# Varying a nanobody against yeast Ure2

How does a binder cover a hydrophobic patch without stranding the charges beside it? This site on the GST N-terminal domain of Ure2, a transcriptional regulator from *Saccharomyces cerevisiae*, mixes leucines and phenylalanines with acidic side chains that are costly to strip of water.

Target sequence: EGYTLFSHRSAPNGFKVAIVLSELGFHYNTIFLDFNLGEHRAPEFVSVNPNARVPALIDHGMDNLSIWESGAILLHLVNKYYKET

Starting nanobody (VHH): EVQLVESGGGLVQPGGSLTLSCAASGSGFSFMTAAWYRQAPGKKRELVAGILLLGSTVYADSVKGRFTISRDNAKNSVYLQMNSLRAEDTAVYYCAVRDILRDSEFHWGQGTLVTVSS

Numbering is sequential along each chain and follows no antibody scheme. Every structure and outcome here is a computed view of the interface, with no laboratory measurement behind it.

Initially, binder Leu47, Val58 and Phe106 gather around target Leu37. In the binder's CDR2 loop, Leu52, Leu53 and Leu54 meet target Ala42, Glu44 and Pro43, respectively. From CDR3, Arg98 pairs with target Glu39, while Ile100 and Leu101 reach target Leu33 and Phe6. This design is the current lead.

## Leu53 to Phe and Ser104 to Lys

Benchmarked against the current lead, the variant with Leu53 to Phe and Ser104 to Lys ranks far lower for predicted binding. Binder Leu53 rests against target Glu44, and Ser104 hydrogen-bonds to target Asn29 and the Thr30 backbone. The larger replacements may crowd these spots, but the variant has no reliable pose, and neither mutation can be blamed alone.

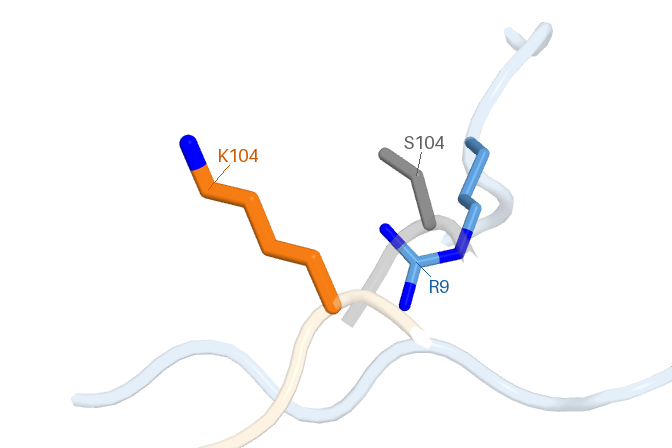
Ser104 to Lys near target Arg9, with the lead overlaid on the variant's pose (old side chain gray, new orange, target residues blue). The close-ups each come from a single predicted structure, whose polar contacts are dashed; the text goes by what most predictions agree on, which may be fewer bonds.

## Arg102 to Val and Phe106 to Lys

Carrying Arg102 to Val and Phe106 to Lys, the binder is predicted to fall far short of the current lead. Binder Arg102 only grazes target Asn29 and Ile31, whereas Phe106 lies against target Leu37. Losing that aromatic packing is a plausible cost, though the new complex is too uncertain to tell.

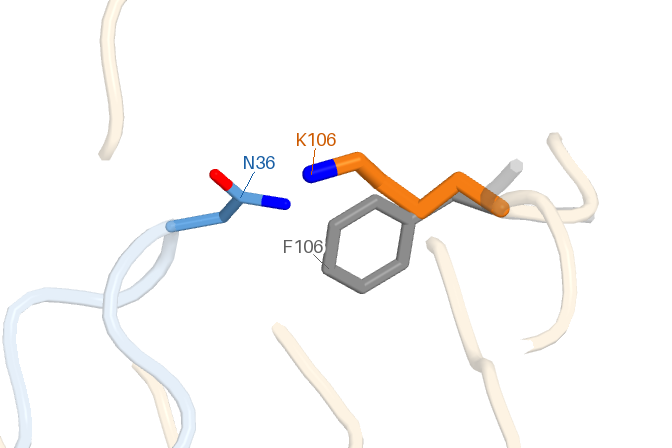
Phe106 to Lys near target Asn36, with the lead overlaid on the variant's pose.

## Leu53 to Ser and Asp103 to Ser

The modeled complex suggests that Leu53 to Ser with Asp103 to Ser leaves binding about unchanged. Binder Ser53 replaces packing on target Glu44 with a hydrogen bond, and position 103 still skims target Ile31. Binder Thr33 and Ser104 gain hydrogen bonds to target Glu39 and the Phe32 backbone, respectively. These additions bring no net benefit, so the lead stays.

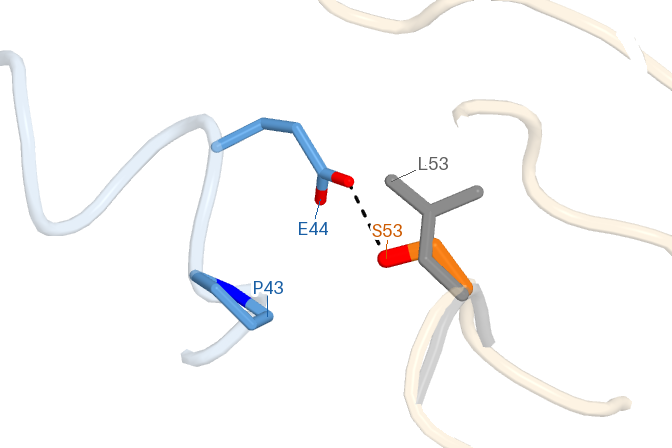
Leu53 to Ser beside target Pro43 and Glu44.

## Asp99 to His and Asp103 to Ser

If Asp99 to His and Asp103 to Ser are engineered into the lead, the target is expected to find it a far looser partner. Binder Asp99 has no persistent target contact, and Asp103 merely brushes target Ile31, so contacts do not explain why no dependable pose emerges. Asp99 might help shape CDR3.

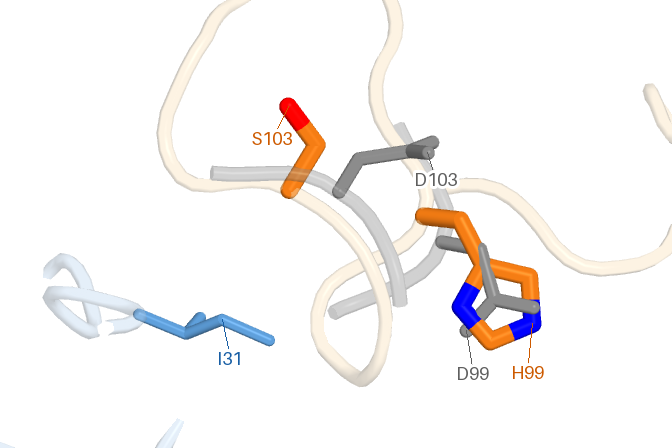
Asp99 to His and Asp103 to Ser, with target Ile31.

## Leu54 to Asp and Ser104 to Asp

By the model's reckoning, the variant with Leu54 to Asp and Ser104 to Asp is a stronger binder than the current lead. Binder Asp54 keeps the contact with target Pro43, while Asp104 gives up the serine's hydrogen bonds and only skirts the target strand from Asn29 to Ile31. Elsewhere, binder Ala35 meets target Leu37, and binder Tyr37 hydrogen-bonds to target Asp34. The nanobody may be settling differently, though the credit cannot be divided. Both mutations are carried forward.

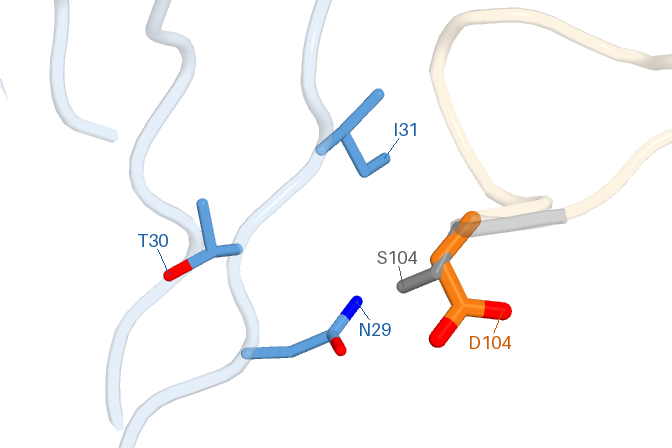
Ser104 to Asp beside target Asn29, Thr30 and Ile31.

## Arg98 to Trp

Against the current lead, the Arg98 to Trp variant ranks far lower for predicted binding. Binder Arg98 forms a salt bridge with target Glu39 and a hydrogen bond to the Phe32 backbone. With tryptophan, no convincing pose remains, probably because a rigid, neutral ring cannot replace arginine's charge and reach.

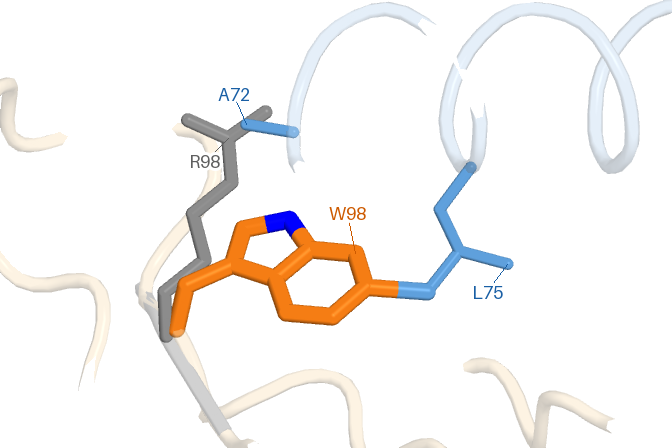
Arg98 to Trp with target Ala72 and Leu75, the lead overlaid on the variant's pose.

## Leu53 to Ser

With Leu53 to Ser alone, the binder outperforms the current lead in modeled binding. A hydroxyl now hydrogen-bonds to target Glu44, which likely suits a carboxylate better than leucine's hydrocarbon does. Binder Thr33 gains packing and a hydrogen bond with target Glu39, and binder Leu52 reaches target Gly38. The recent Ala35 and Tyr37 contacts disappear, as does that of binder Leu47 with target Asn36.

Ser53 joins the lead. Its earlier neutral showing, alongside Ser103 and without Asp54 and Asp104, suggests that its value depends on context.

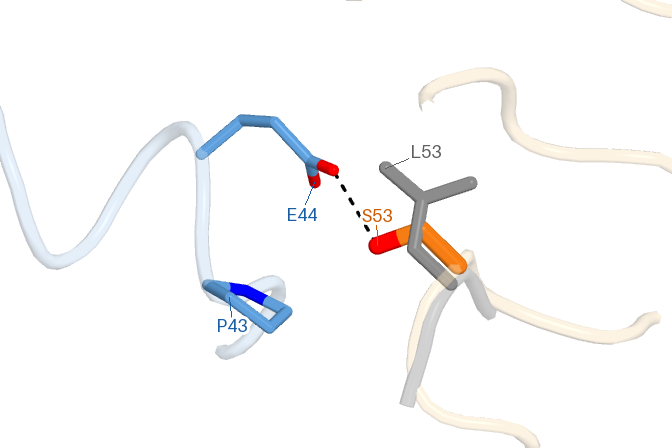
Leu53 to Ser with target Pro43 and Glu44.

## Arg102 to Val and Asp104 to Trp

The modeled complex suggests that Arg102 to Val with Asp104 to Trp makes little difference to binding. Both positions remain in glancing contact with the target strand around Ile31, and binder Phe31 gains packing on target Glu44. Even a large ring seems to find little to grip along this strand. Neither mutation is kept.

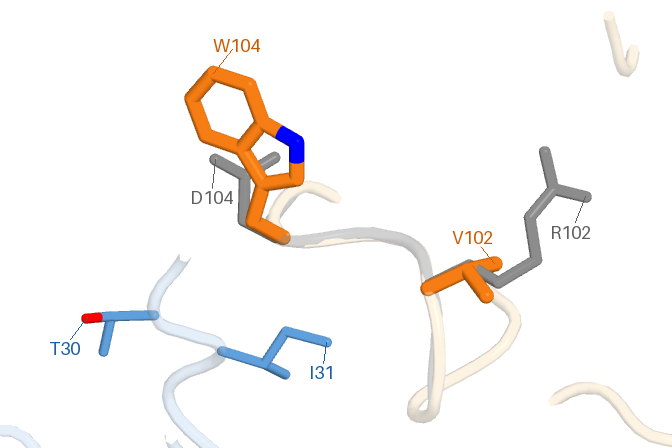
Arg102 to Val and Asp104 to Trp near target Thr30 and Ile31.

## Leu52 to Gln

If Leu52 to Gln is introduced, the target should find the binder an essentially unchanged partner, according to the prediction. Leucine covers target Gly38, Glu39 and Ala42, while glutamine retains Ala42 and hydrogen-bonds to the Leu37 backbone. Binder Phe31 settles against target Glu44, but binder Thr33 loses its hydrogen bond to Glu39. The trades appear to cancel, and Leu52 stays.

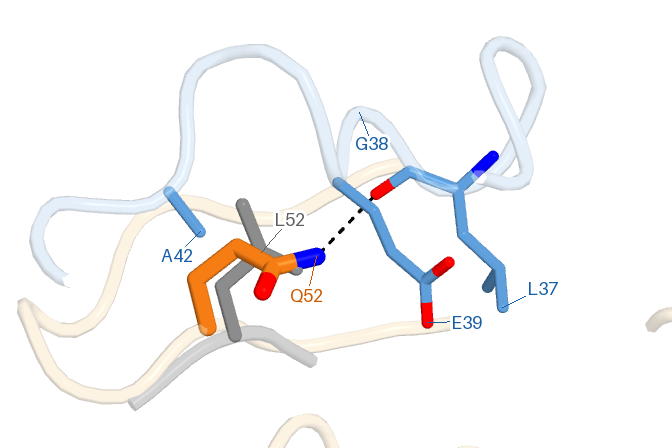
Leu52 to Gln among target Leu37, Gly38, Glu39 and Ala42.

## Ile100 to Tyr

By the model's reckoning, the Ile100 to Tyr variant is a much weaker binder than the current lead. Binder Ile100 nestles among target Leu33, Glu39, Glu44 and Phe45. The tyrosine variant cannot be placed with confidence, suggesting that its long, polar-tipped ring does not fit this niche.

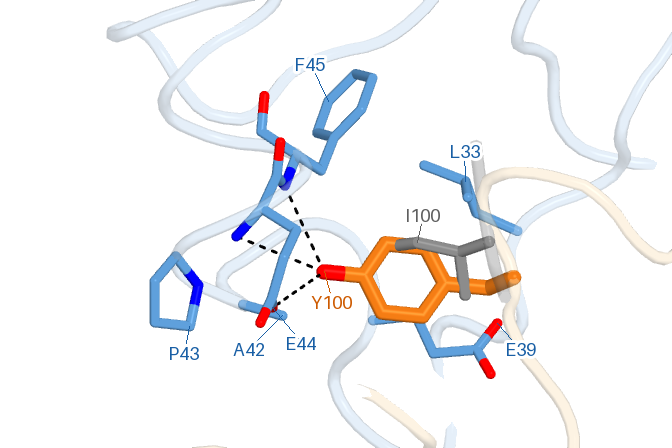
Ile100 to Tyr amid target Leu33, Glu39, Glu44 and Phe45.

## Thr33 to Lys and Phe106 to Met

Benchmarked against the current lead, Thr33 to Lys with Phe106 to Met ranks far lower for computed binding. Binder Thr33, in CDR1, hydrogen-bonds to target Glu39, and Phe106 covers target Leu37. Lysine might seem a natural partner for glutamate, yet no trustworthy pose results. Crowding near binder Arg98 or loss of the ring could be responsible.

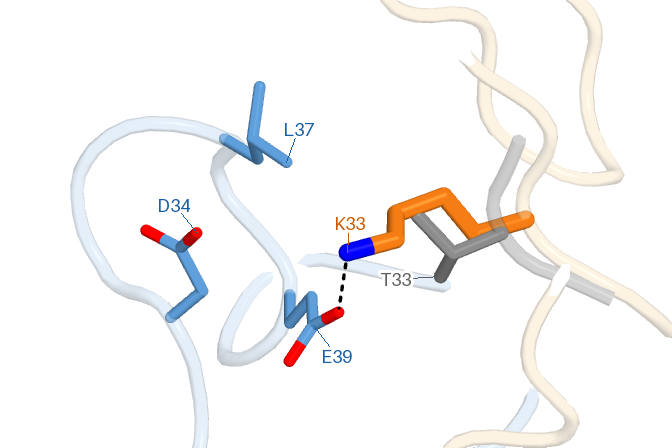
Thr33 to Lys near target Asp34, Leu37 and Glu39.

## Asp54 to Tyr

Carrying Asp54 to Tyr, the binder is predicted to underperform the current lead by a wide margin. Binder Asp54 sits against target Pro43. Although aromatic rings often stack well on proline, this variant's placement is uncertain, perhaps through added bulk or lost charge.

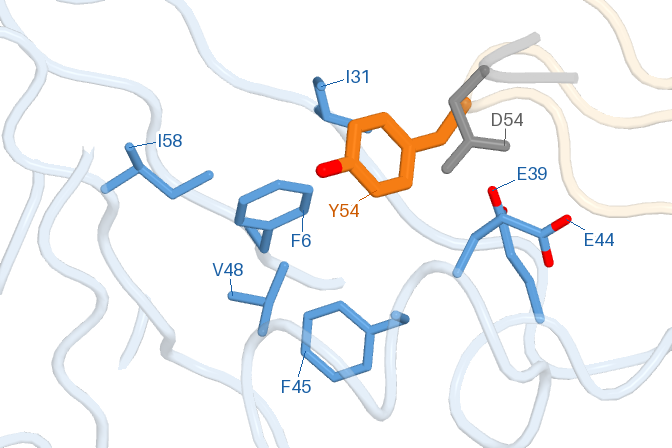
Asp54 to Tyr with target residues including Phe6, Glu44 and Phe45, the lead overlaid on the variant's pose.

## Asp54 to Val

The modeled complex suggests that Asp54 to Val greatly loosens binding. Valine still contacts target Pro43, but binder Ile100 loses touch with target Phe45. Since valine is small, bulk alone is an unlikely explanation. Taken with the leucine and tyrosine designs, this points to a preference for aspartate's polarity or charge.

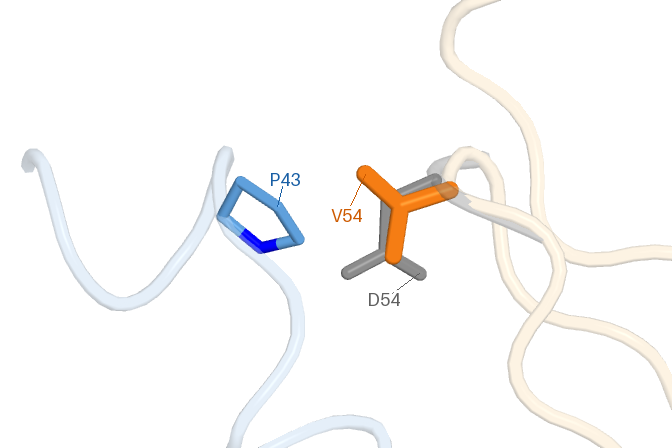
Asp54 to Val beside target Pro43.

## Phe31 to Arg and Val58 to Thr

If Phe31 to Arg and Val58 to Thr are built in, the target is expected to find an equally good partner. Binder position 31 only brushes target Glu44 with either side chain. Thr58 trades valine's packing on target Leu37 for light contact with Asn36 and Leu37. Both positions seem tolerant, and the lead is unchanged.

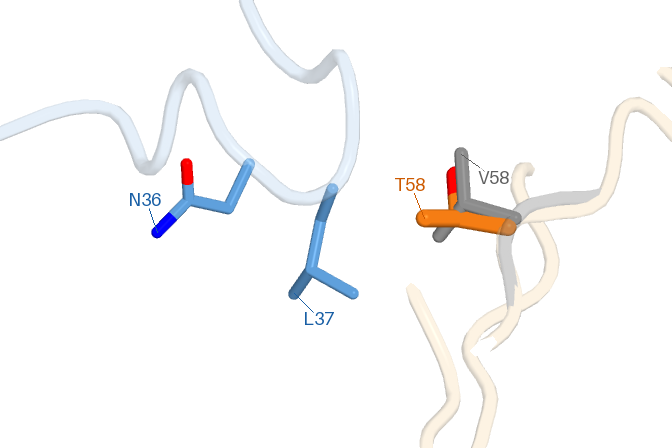
Val58 to Thr beside target Asn36 and Leu37.

## Asp103 to Tyr

By the model's reckoning, the Asp103 to Tyr variant binds more weakly than the current lead. Tyrosine, like aspartate, scarcely reaches target Ile31. Binder Asp104 gains contacts with target Ile31 and the Phe32 backbone, but binder Ile100 leaves target Phe45 and binder Phe106 leaves target Leu37. CDR3 may be shifting toward the strand at the expense of more useful packing.

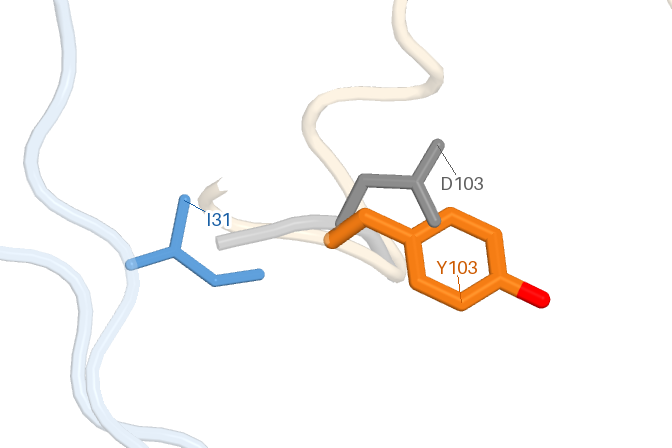
Asp103 to Tyr near target Ile31.

## Val58 to Ser and Ile100 to Leu

Set against the current lead, Val58 to Ser with Ile100 to Leu ranks about equally for predicted binding. Ser58 exchanges packing on target Leu37 for a hydrogen bond to the Asn36 backbone, and binder Ala35 and Leu47 add contacts with that loop. Leu100 keeps target Leu33, Glu39 and Phe45 but drops Glu44, so a similarly sized aliphatic residue seems acceptable. Neither mutation is retained.

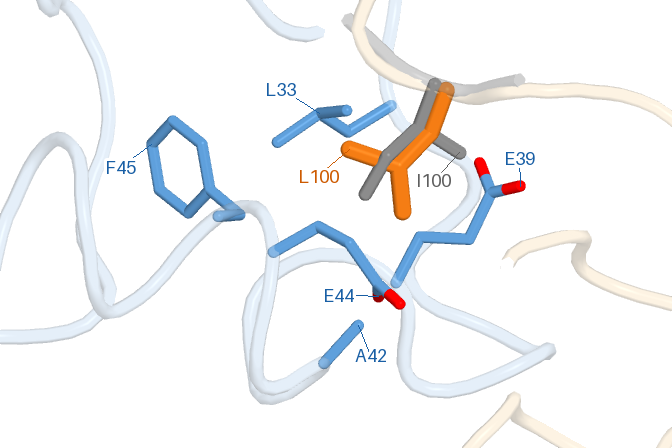
Ile100 to Leu amid target Leu33, Glu39, Glu44 and Phe45.

## Ser53 to Arg and Arg102 to Leu

With Ser53 to Arg and Arg102 to Leu, the binder trails the current lead in modeled binding. Arg53 leans on target Glu44 without forming a salt bridge, and serine's hydrogen bond is gone. The surrounding contacts gained and lost with Ser53 revert, including the bond from binder Thr33 to target Glu39. Position 102 stays marginal near target Asn29 and Ile31, making Arg53 the likelier, though unproven, cause.

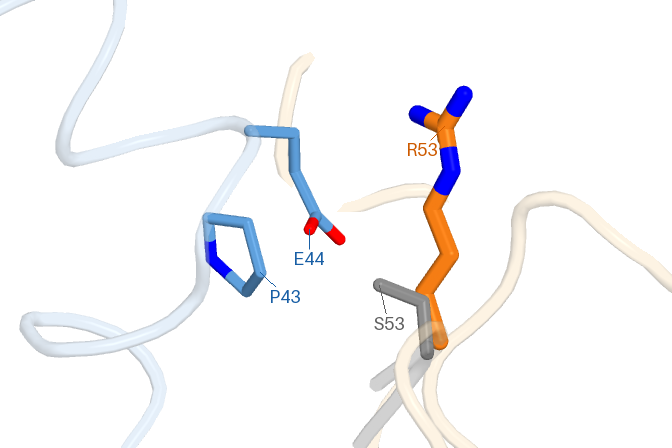
Ser53 to Arg beside target Pro43 and Glu44.

## Phe31 to Gly and Phe106 to Arg

The modeled complex suggests that Phe31 to Gly with Phe106 to Arg slightly tightens binding. Binder Arg106 swaps packing on target Leu37 for salt bridges to Asp34 and Glu39, while position 31 stays at the fringe of target Glu44. Binder Thr33 loses its hydrogen bond to Glu39 and binder Ile100 its contact with target Phe45, which may limit the gain. Both mutations are carried forward.

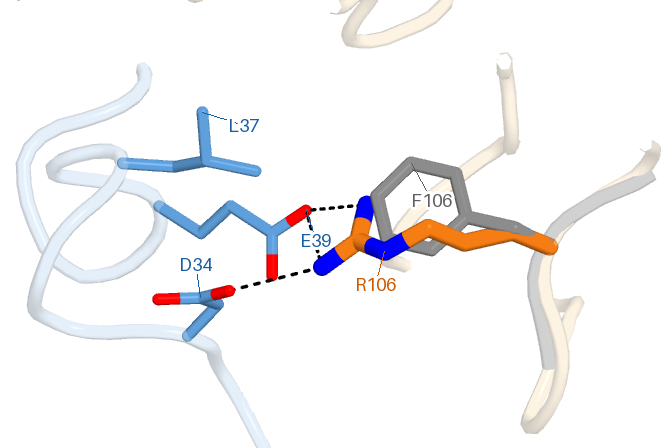
Phe106 to Arg among target Asp34, Leu37 and Glu39.

## Asp103 to Ser and Arg106 to Phe

If Asp103 to Ser and Arg106 to Phe are engineered into this lead, the target is predicted to find it a far looser partner. Phe106 regains target Leu37 but forfeits the salt bridges, and Ser103 still only skims target Ile31. A restored hydrogen bond from binder Thr33 does not compensate, nor do new contacts from binder Asp104 to target Arg9 and Ile31. The lost charge pairing probably matters, but with Gly31 and Ser103 present this is no simple reversal.

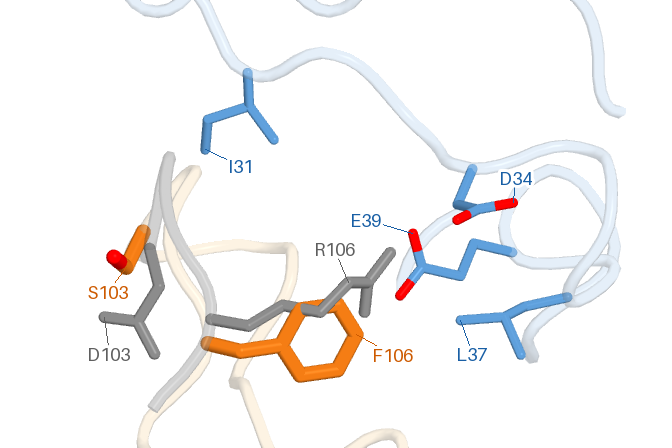
Asp103 to Ser and Arg106 to Phe with target Ile31, Asp34, Leu37 and Glu39.

## The resulting design

The best design overall combines Phe31 to Gly, Leu53 to Ser, Leu54 to Asp, Ser104 to Asp and Phe106 to Arg. It ranks far above the start in predicted binding, with a confidently modeled interface.

Final sequence: EVQLVESGGGLVQPGGSLTLSCAASGSGFSGMTAAWYRQAPGKKRELVAGILSDGSTVYADSVKGRFTISRDNAKNSVYLQMNSLRAEDTAVYYCAVRDILRDDERHWGQGTLVTVSS

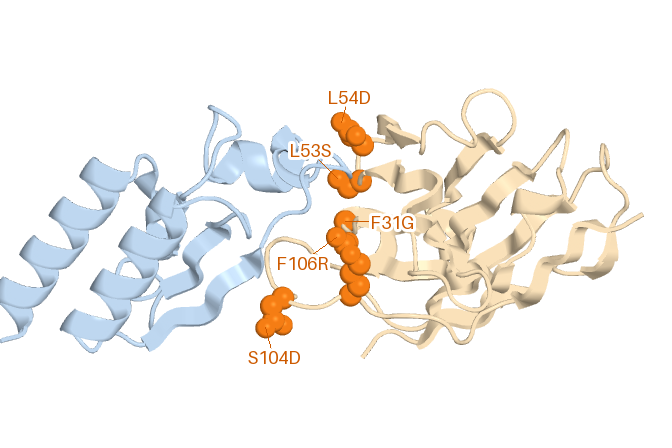
The final complex, with the target pale blue, the binder pale orange and side chains that differ from the start as orange spheres.

## What this target wants from a binder

The predictions favor a compact hydrophobic center with polar partners for the surrounding acids. Binder position 100 suits isoleucine or leucine against target Leu33, beside binder Leu101 on target Phe6. Binder Ala35, Leu47 and Val58 cover target Leu37, although position 58 also accepts small polar residues.

For the acids, the favored binder residues are Arg98 at target Glu39 and a small hydrogen-bonding Ser53 at target Glu44. Arginine at binder position 106, bridging target Asp34 and Glu39, also looks useful, though it is never tested alone. Binder position 54 favors aspartate beside target Pro43.

The predictions argue against large aromatics at binder positions 54, 98, 100 and 103, and against valine at 54. Added positive charge is no general remedy, since variants with lysine at 33, 104 or 106, or arginine at 53, all rank lower, each alongside a second mutation. Extra contacts along the target's Asn29 to Phe32 strand bring no evident reward, so the priority is to preserve the central packing and give each nearby carboxylate a partner that fits.